# An antibody Fv against a winged helix DNA-binding protein

The starting design was an antibody Fv directed at a winged helix DNA-binding domain-containing protein from Actinomycetes. All structures and outcomes here came from a structure prediction model, and real binding may differ.

Target sequence: MKKAVKNYQTPHAERESENVAAAFDELIHSPNRLRICAALAAVAEIEFAELERSVGITTQLMSKQLKLLADAGYINMEKRPETIGRPRTWVSFTPAGRRAYSGHINALRAITGEM

Starting heavy (VH) and light (VL) chains: VH: QVQLQQSDAELVKPGASVKISCKASGYDFDVFILHWAKQKPEQGLEWIGYIFPYAGTTKYNEKFKGKATLTADKSSSTAYMQLNSLTSEDSAVYFCKRIYSRHWGQGTTLTVSS VL: DIQMTQSPASLSVSVGETVTITCRASENIDVFLAWYQQKQGKSPQLLVYAADELADGVPSRFSGSGSGTQYSLKINSLQSEDFGSYYCQHHNRDSSTFGGGTRLEIK

This is the structural model for those sequences.
Amino acid sequence: MKKAVKNYQTPHAERESENVAAAFDELIHSPNRLRICAALAAVAEIEFAELERSVGITTQLMSKQLKLLADAGYINMEKRPETIGRPRTWVSFTPAGRRAYSGHINALRAITGEM
Amino acid sequence: QVQLQQSDAELVKPGASVKISCKASGYDFDVFILHWAKQKPEQGLEWIGYIFPYAGTTKYNEKFKGKATLTADKSSSTAYMQLNSLTSEDSAVYFCKRIYSRHWGQGTTLTVSS
Amino acid sequence: DIQMTQSPASLSVSVGETVTITCRASENIDVFLAWYQQKQGKSPQLLVYAADELADGVPSRFSGSGSGTQYSLKINSLQSEDFGSYYCQHHNRDSSTFGGGTRLEIK
């Protein structure tokens, strides 16, 4: 069984999150895209079907959200061949996406009284 | 607040080059794609291209290849567009913009006068 | 090279009316379609992205719809501040094309 997610965080990603300046992100600030980014922040990569199950939205809606995030340069989507069946799509943050999400979360913390 | 502050209007002679700047503030300049557009007086908008400062990558509308060169200086959070071999057809207002944001730069008027 | 055909080129309407502006793409653009409003002498401002997502701060009387090659911007109960020019744009990392624009004027 292919691993649907990578469970370990990288030291570089954690350090960048802690040091990222607060920057509200209009694209990430939507219920569905925020949930997608939160799921991606917890992993190195995740298969599309598992991400879809984790967020709990339709395939059509998930596909639209991921296309917007990819177009912004925030995620990579990679089709990987399978021995049996059609290729599966794997999703991961780019470094830009991780920084954009961290900046957005830091901006939300400032708004919600983490100060 | 996200802000894109463009350089002042330019009056230049045909055949010259000009470099228009777009200074970003209120966000992490490196990680966002920045687009450029052209608008001639009383005409529509044309897409010129974009730059992704983090990766240093650019993409151009075929019409503007050889005319425009897009660069970015991460240390000053400033994007630049150089326009070469200017003619009267290059007289226009030029905008920088971030995709998926309400905010555009204020525009830079270029007048190429013979 | 994707062509964007925007119609009508101009409209003369009264405050309180409902307006629909359309854009047709020469090929499937997969909901990568934005709408902008431009007041005379000002920069354009984003109204709608991804065909139907309203940008922050845009009044709910604006709405976008469409998929594939056909897209529309609808403005319900026009207000005096809604007069100006409107543009559609197809854009993604591969290409970008603006429509020809629609000038919305007071009747």

Residues were numbered sequentially along each chain, rather than by an antibody scheme.

The Fv lay across a largely helical surface. Heavy Val31, Phe32, Phe52 and Tyr54 covered target Tyr74 and the helix running from Pro95 to Ala100, while heavy Tyr100 reached target Leu27, Leu68, Asp71 and Ala72. The light chain followed the target helix from Lys64 to Asp71, with light Asp30, Asp52 and Glu53 forming salt bridges to the target's Lys67, Lys64 and Arg33.

## CDR-H2, CDR-L3 and CDR-L2

The first design, heavy F52S, replaced a phenylalanine that rested against target Ala96. It ranked far below the start, and the complex could not be modelled reliably. A small polar serine probably could not cover the alanine's methyl group as the ring had.

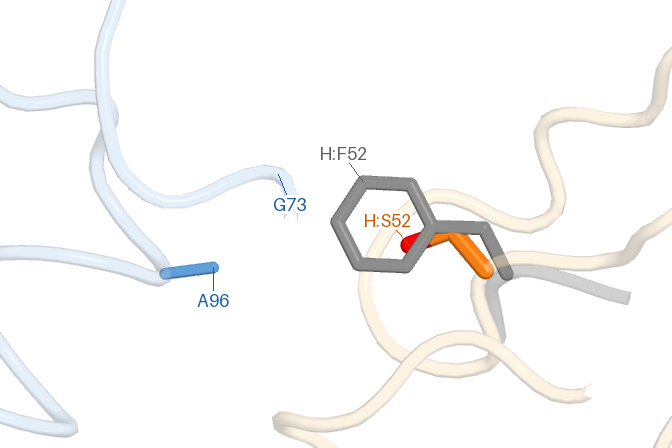
Heavy F52S near target Gly73 and Ala96, with the old side chain gray, the new one orange and target residues blue. These views use one predicted model apiece and draw its polar contacts as dashes; the discussion ignores those that don't recur across predictions.

Light N92G removed a side chain that only grazed target Asp71. The predicted loss was large, and the Fv had no dependable placement. So slight a contact hardly explained this, although glycine may have made CDR-L3 too flexible.

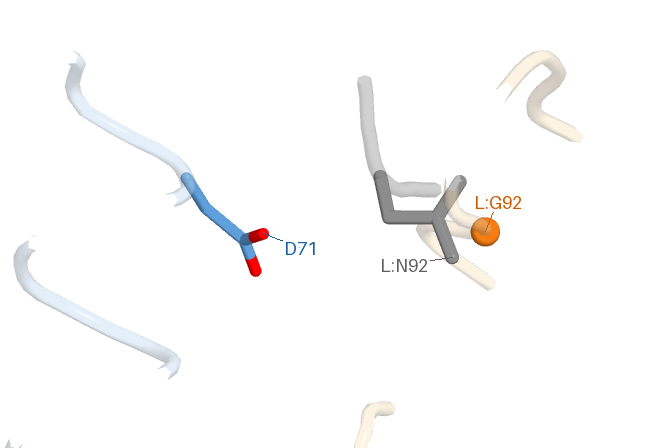
Light N92G beside target Asp71.

Light D52E lengthened an aspartate that formed a salt bridge with target Lys64. This design was predicted to bind much more weakly, with its position left uncertain. Since the charge was preserved, the carboxylate's reach may have mattered.

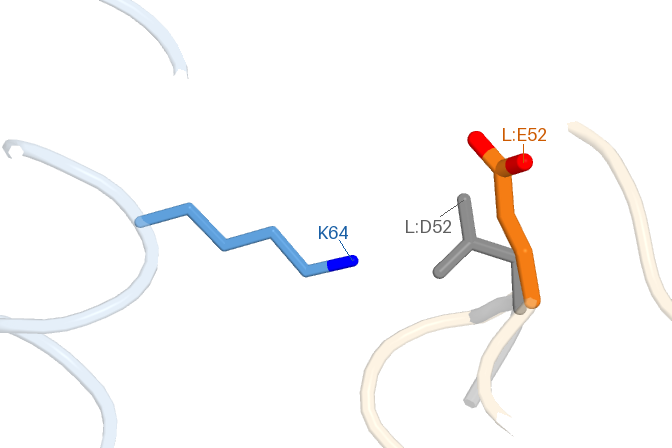
Light D52E, laid onto the earlier design's pose, with target Lys64.

## Around target Asp71

Heavy I33V trimmed an isoleucine in marginal contact with target Asp71, Ala72 and Gly73. It ranked much lower, and no convincing complex emerged. The faint contacts offered little explanation, though the missing carbon may have supported neighbouring loops.

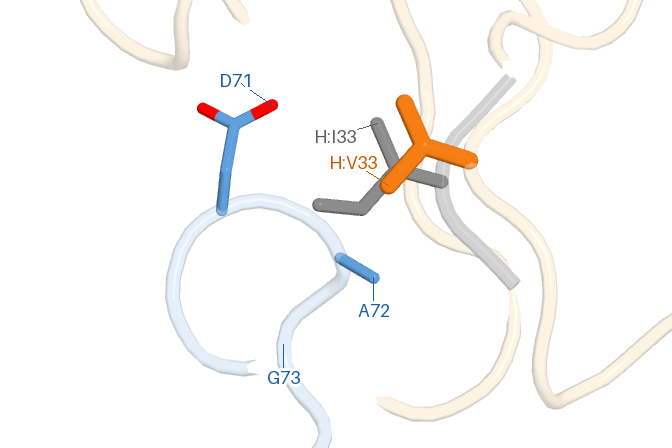
Heavy I33V with target Asp71, Ala72 and Gly73.

Light R93Y replaced an arginine that lay against target Asp71 and hydrogen-bonded to it through the backbone. A large predicted loss followed, with no trustworthy binding geometry. The stiff, neutral ring may have suited this acidic spot less well than a flexible, positive side chain.

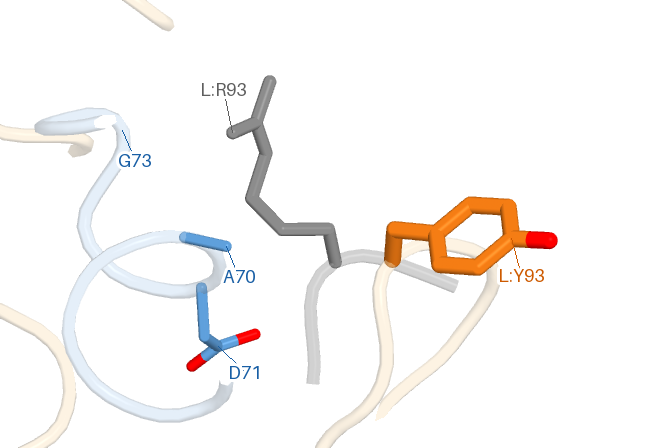
Light R93Y, laid onto the earlier design's pose, with target Ala70, Asp71 and Gly73.

Light R93N exchanged the same arginine at target Asp71 for a short amide. It too ranked far lower and could not be placed with confidence. With both a large and a small neutral replacement faring poorly, arginine's charge or long reach seemed important. The starting design remained the running best.

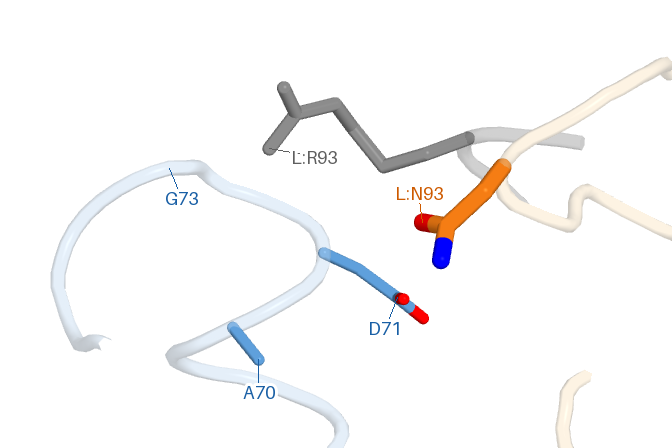
Light R93N with target Ala70, Asp71 and Gly73.

## CDR-H3 and the adjoining light-chain loops

Heavy S101A removed a hydroxyl that hydrogen-bonded to target Glu26. The design was predicted to bind more tightly and became the running best. The alanine made no lasting target contact. Light Arg93 gained a hydrogen bond to the backbone of target Asp71, while heavy Tyr100 lost its hydrogen bond to Asp71 and its packing against target Leu68 and Ala72. These contacts did not readily explain the gain, but CDR-H3 may have settled differently without the hydroxyl.

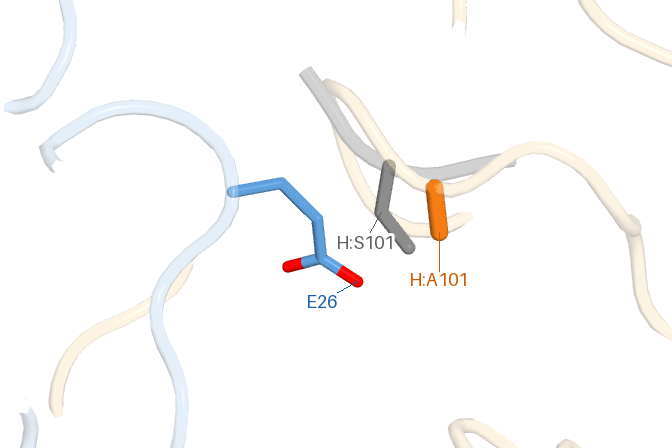
Heavy S101A beside target Glu26.

On this background, light F32Y added a hydroxyl to a ring that lay against target Lys67, Leu68 and Asp71. The result was a large predicted loss and an unresolved binding position. The hydroxyl may have been hard to accommodate in this particular arrangement of the interface.

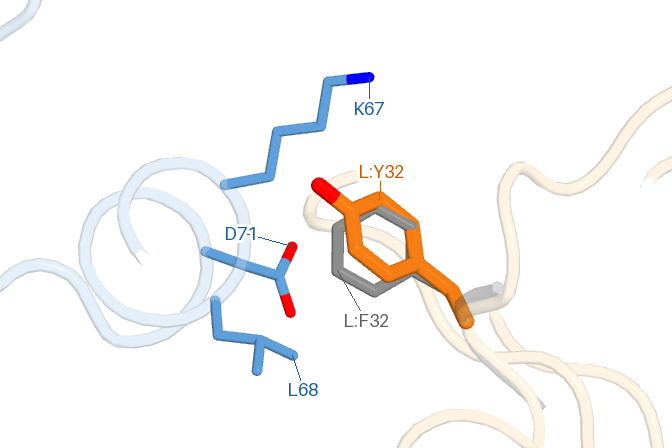
Light F32Y, laid onto the earlier design's pose, with target Lys67, Leu68 and Asp71.

Light H91Q changed a histidine that just brushed target Asp71. This design fell far below the running best, with no reliable complex. Target contacts did not account for it, and the histidine may instead have helped to shape CDR-L3.

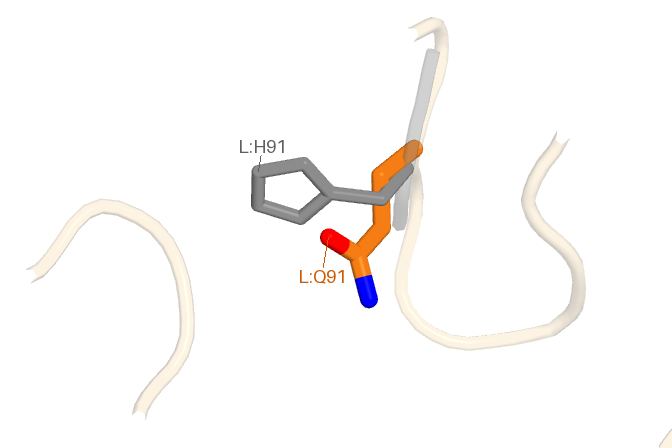
Light H91Q, laid onto the earlier design's pose, with no target residue close enough to be drawn.

Light D30N neutralised an aspartate that packed against target Lys67 and formed a salt bridge with it. Predicted binding was much weaker, and the Fv's placement became doubtful. Asparagine has nearly the same shape, so the missing negative charge was the likely cause.

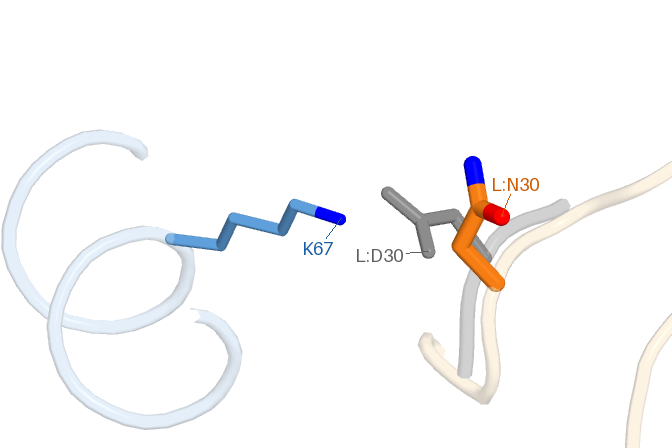
Light D30N, laid onto the earlier design's pose, with target Lys67.

Light N92D made the reverse exchange at the asparagine that skimmed target Asp71. It ranked far lower, again without a credible pose. Repulsion from Asp71 was possible, but glycine had also fared badly here, suggesting that the loop relied on asparagine itself. Only heavy S101A was carried forward.

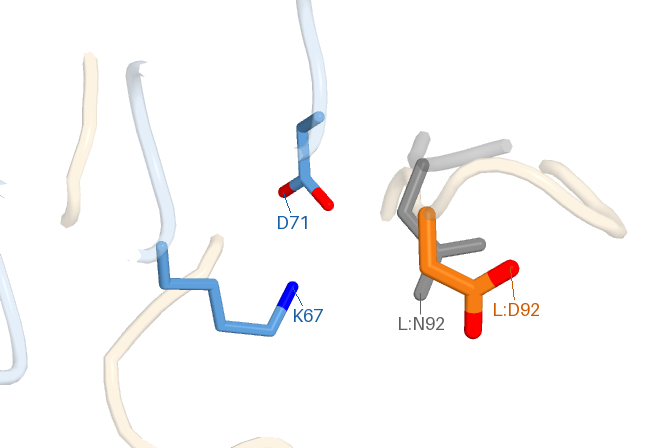
Light N92D with target Lys67 and Asp71.

## CDR-H1, CDR-L1 and CDR-L2

Heavy F32K replaced a phenylalanine that, in the running best, leaned on target Asp25. It brought a predicted gain and was kept. The lysine formed a salt bridge with Asp25 and both hydrogen-bonded to and packed against target Tyr74, although light Arg93 lost its recently gained bond to the target Asp71 backbone. Lysine probably suited the site because its amine could pair with the acid while its carbon chain lay along the tyrosine.

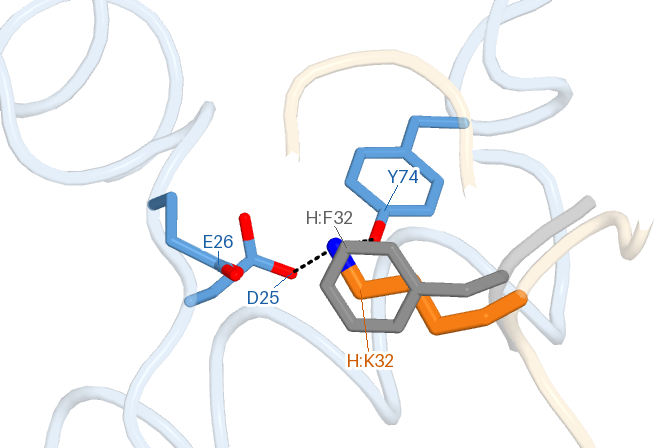
Heavy F32K with target Asp25, Glu26 and Tyr74.

Light F32Y was then made in the new running best, where the phenylalanine still touched target Lys67, Leu68 and Asp71. This time the ranking was essentially unchanged, and the change was not kept. The tyrosine packed against Lys67 and Asp71 but no longer Leu68. Heavy Lys32, the only difference between the backgrounds, may have anchored the complex well enough to tolerate the hydroxyl.

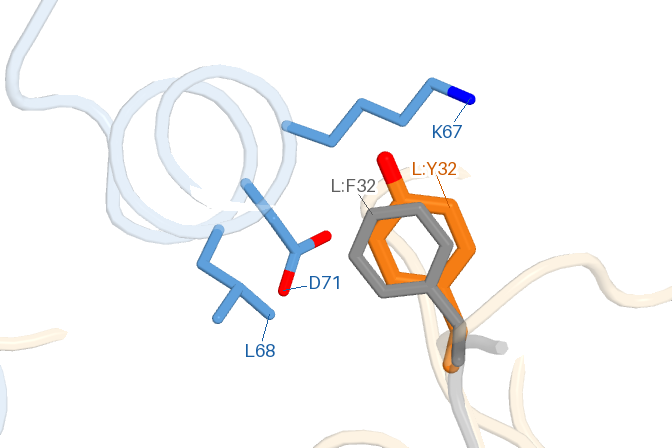
Light F32Y with target Lys67, Leu68 and Asp71.

Light I29V shortened a residue with no consistent target contact. The design ranked about level with the running best and was set aside. Valine also stayed clear of the target and presumably supported CDR-L1 much as isoleucine had.

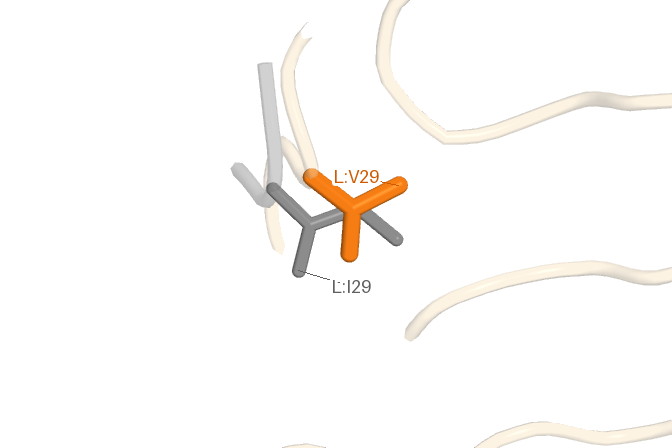
Light I29V, with no target residue close enough to be drawn.

Light A51V enlarged another residue that had no persistent contact with the target. It ranked higher and became the running best, joining heavy S101A and F32K. The valine itself stayed off the target, but light Val31 gained packing against target Lys67. The added bulk may have nudged the neighbouring CDR-L1 towards that helix.

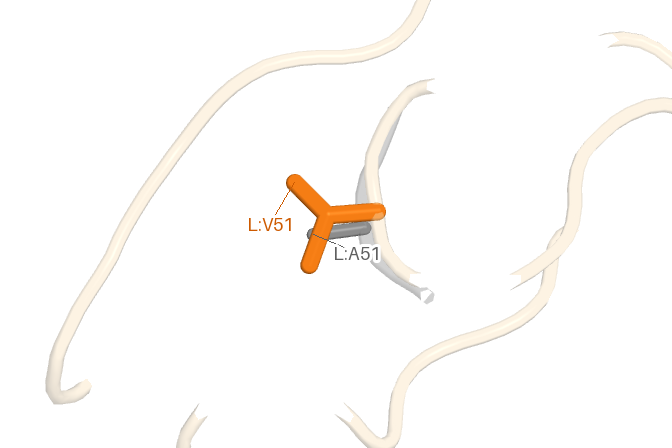
Light A51V, with no target residue close enough to be drawn.

## Heavy-chain contacts at target Leu27 and Arg99

Heavy Y100T replaced the tyrosine that rested on target Leu27. The predicted loss was large, leaving no well-defined complex. Threonine was probably too short to reach the leucine or fill the space vacated by the ring.

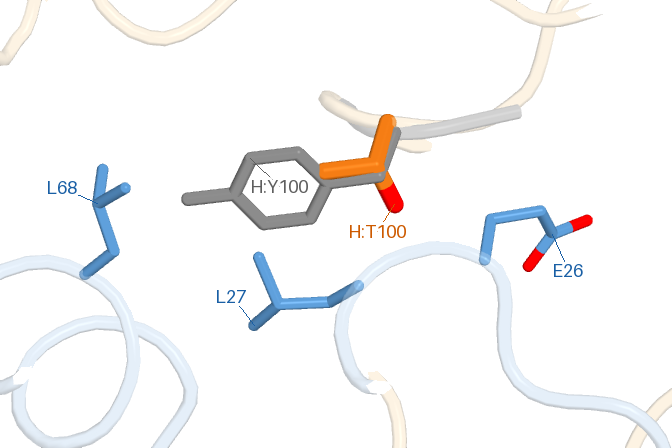
Heavy Y100T, laid onto the earlier design's pose, with target Glu26, Leu27 and Leu68.

Heavy V31I extended a valine nestled against target Ala96, Arg99 and Ala100. Predicted binding was about the same, and valine was retained. Isoleucine kept those contacts, but heavy Asp30 stopped packing on target Arg99, as did heavy Lys32 on target Tyr74. The site apparently accepted a larger nonpolar group without benefiting from it.

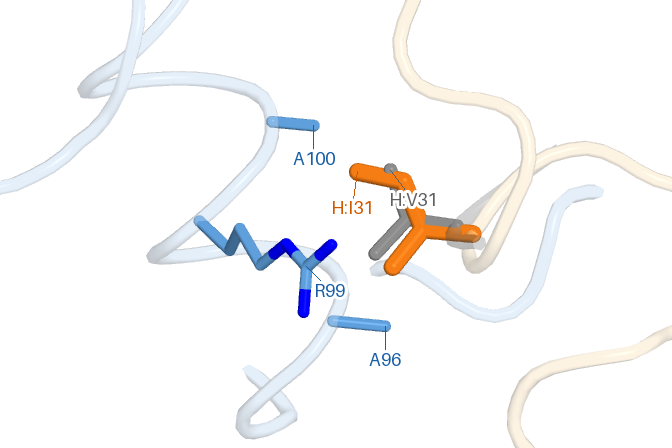
Heavy V31I with target Ala96, Arg99 and Ala100.

Heavy V31D put an acid in place of that valine against target Ala96, Arg99 and Ala100. This design ranked lower and was not kept. The aspartate formed a salt bridge with Arg99 but gave up the valine's packing, and light Arg93 regained its bond to the target Asp71 backbone. Heavy Asp28 and Asp30 lost their own salt bridges to Arg99, and Asp30 its packing too. The new acid seemed to displace the arginine's existing partners while sacrificing nonpolar contact.

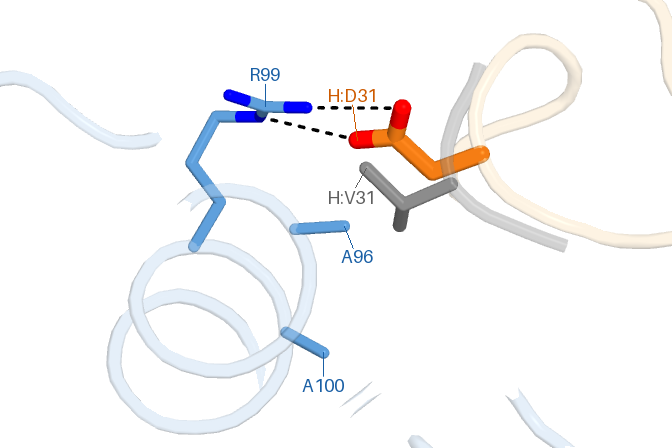
Heavy V31D with target Ala96, Arg99 and Ala100.

## The complete interface

The best design overall combined heavy S101A, heavy F32K and light A51V. It ranked far above the start, and its interface was predicted with confidence.

Final sequences: VH: QVQLQQSDAELVKPGASVKISCKASGYDFDVKILHWAKQKPEQGLEWIGYIFPYAGTTKYNEKFKGKATLTADKSSSTAYMQLNSLTSEDSAVYFCKRIYARHWGQGTTLTVSS VL: DIQMTQSPASLSVSVGETVTITCRASENIDVFLAWYQQKQGKSPQLLVYAVDELADGVPSRFSGSGSGTQYSLKINSLQSEDFGSYYCQHHNRDSSTFGGGTRLEIK

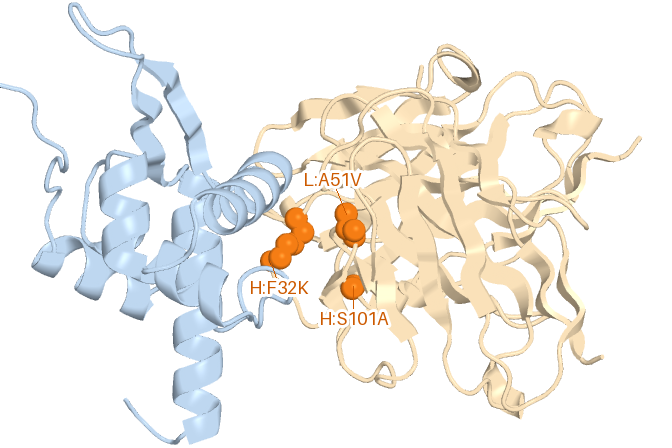
The whole final complex, with the target pale blue, the binder pale orange and side chains that differ from the start as orange spheres.

On the heavy chain, the predictions favored charges matched to the target around a nonpolar centre. Asp28 and Asp30 paired with target Arg99, Lys32 with target Asp25, and Arg98 with target Glu26. Position 31 suited valine or isoleucine against target Ala96, Arg99 and Ala100, and Tyr54 covered target Pro95 and Ala96. Aromatic rings at heavy 52 and 100 and isoleucine at heavy 33 did much better than the smaller replacements tested, while alanine was preferred to serine at heavy 101.

On the light chain, the predictions favored acids facing the target's basic residues: Asp30 at Lys67, Asp52 at Lys64, and the untested Glu53 at Arg33 and Lys64. Light Phe32 and Arg93 were favored beside target Asp71, with tyrosine at light 32 tolerated only once heavy Lys32 was present. Valine at light 51 appeared to help from behind the contact surface.

The predictions argued against neutralising light Asp30, lengthening light Asp52, or trading the packing at heavy 31 for another acid near target Arg99. They also discouraged replacing light His91 or Asn92, where changes brought large predicted losses even though these residues scarcely met the target.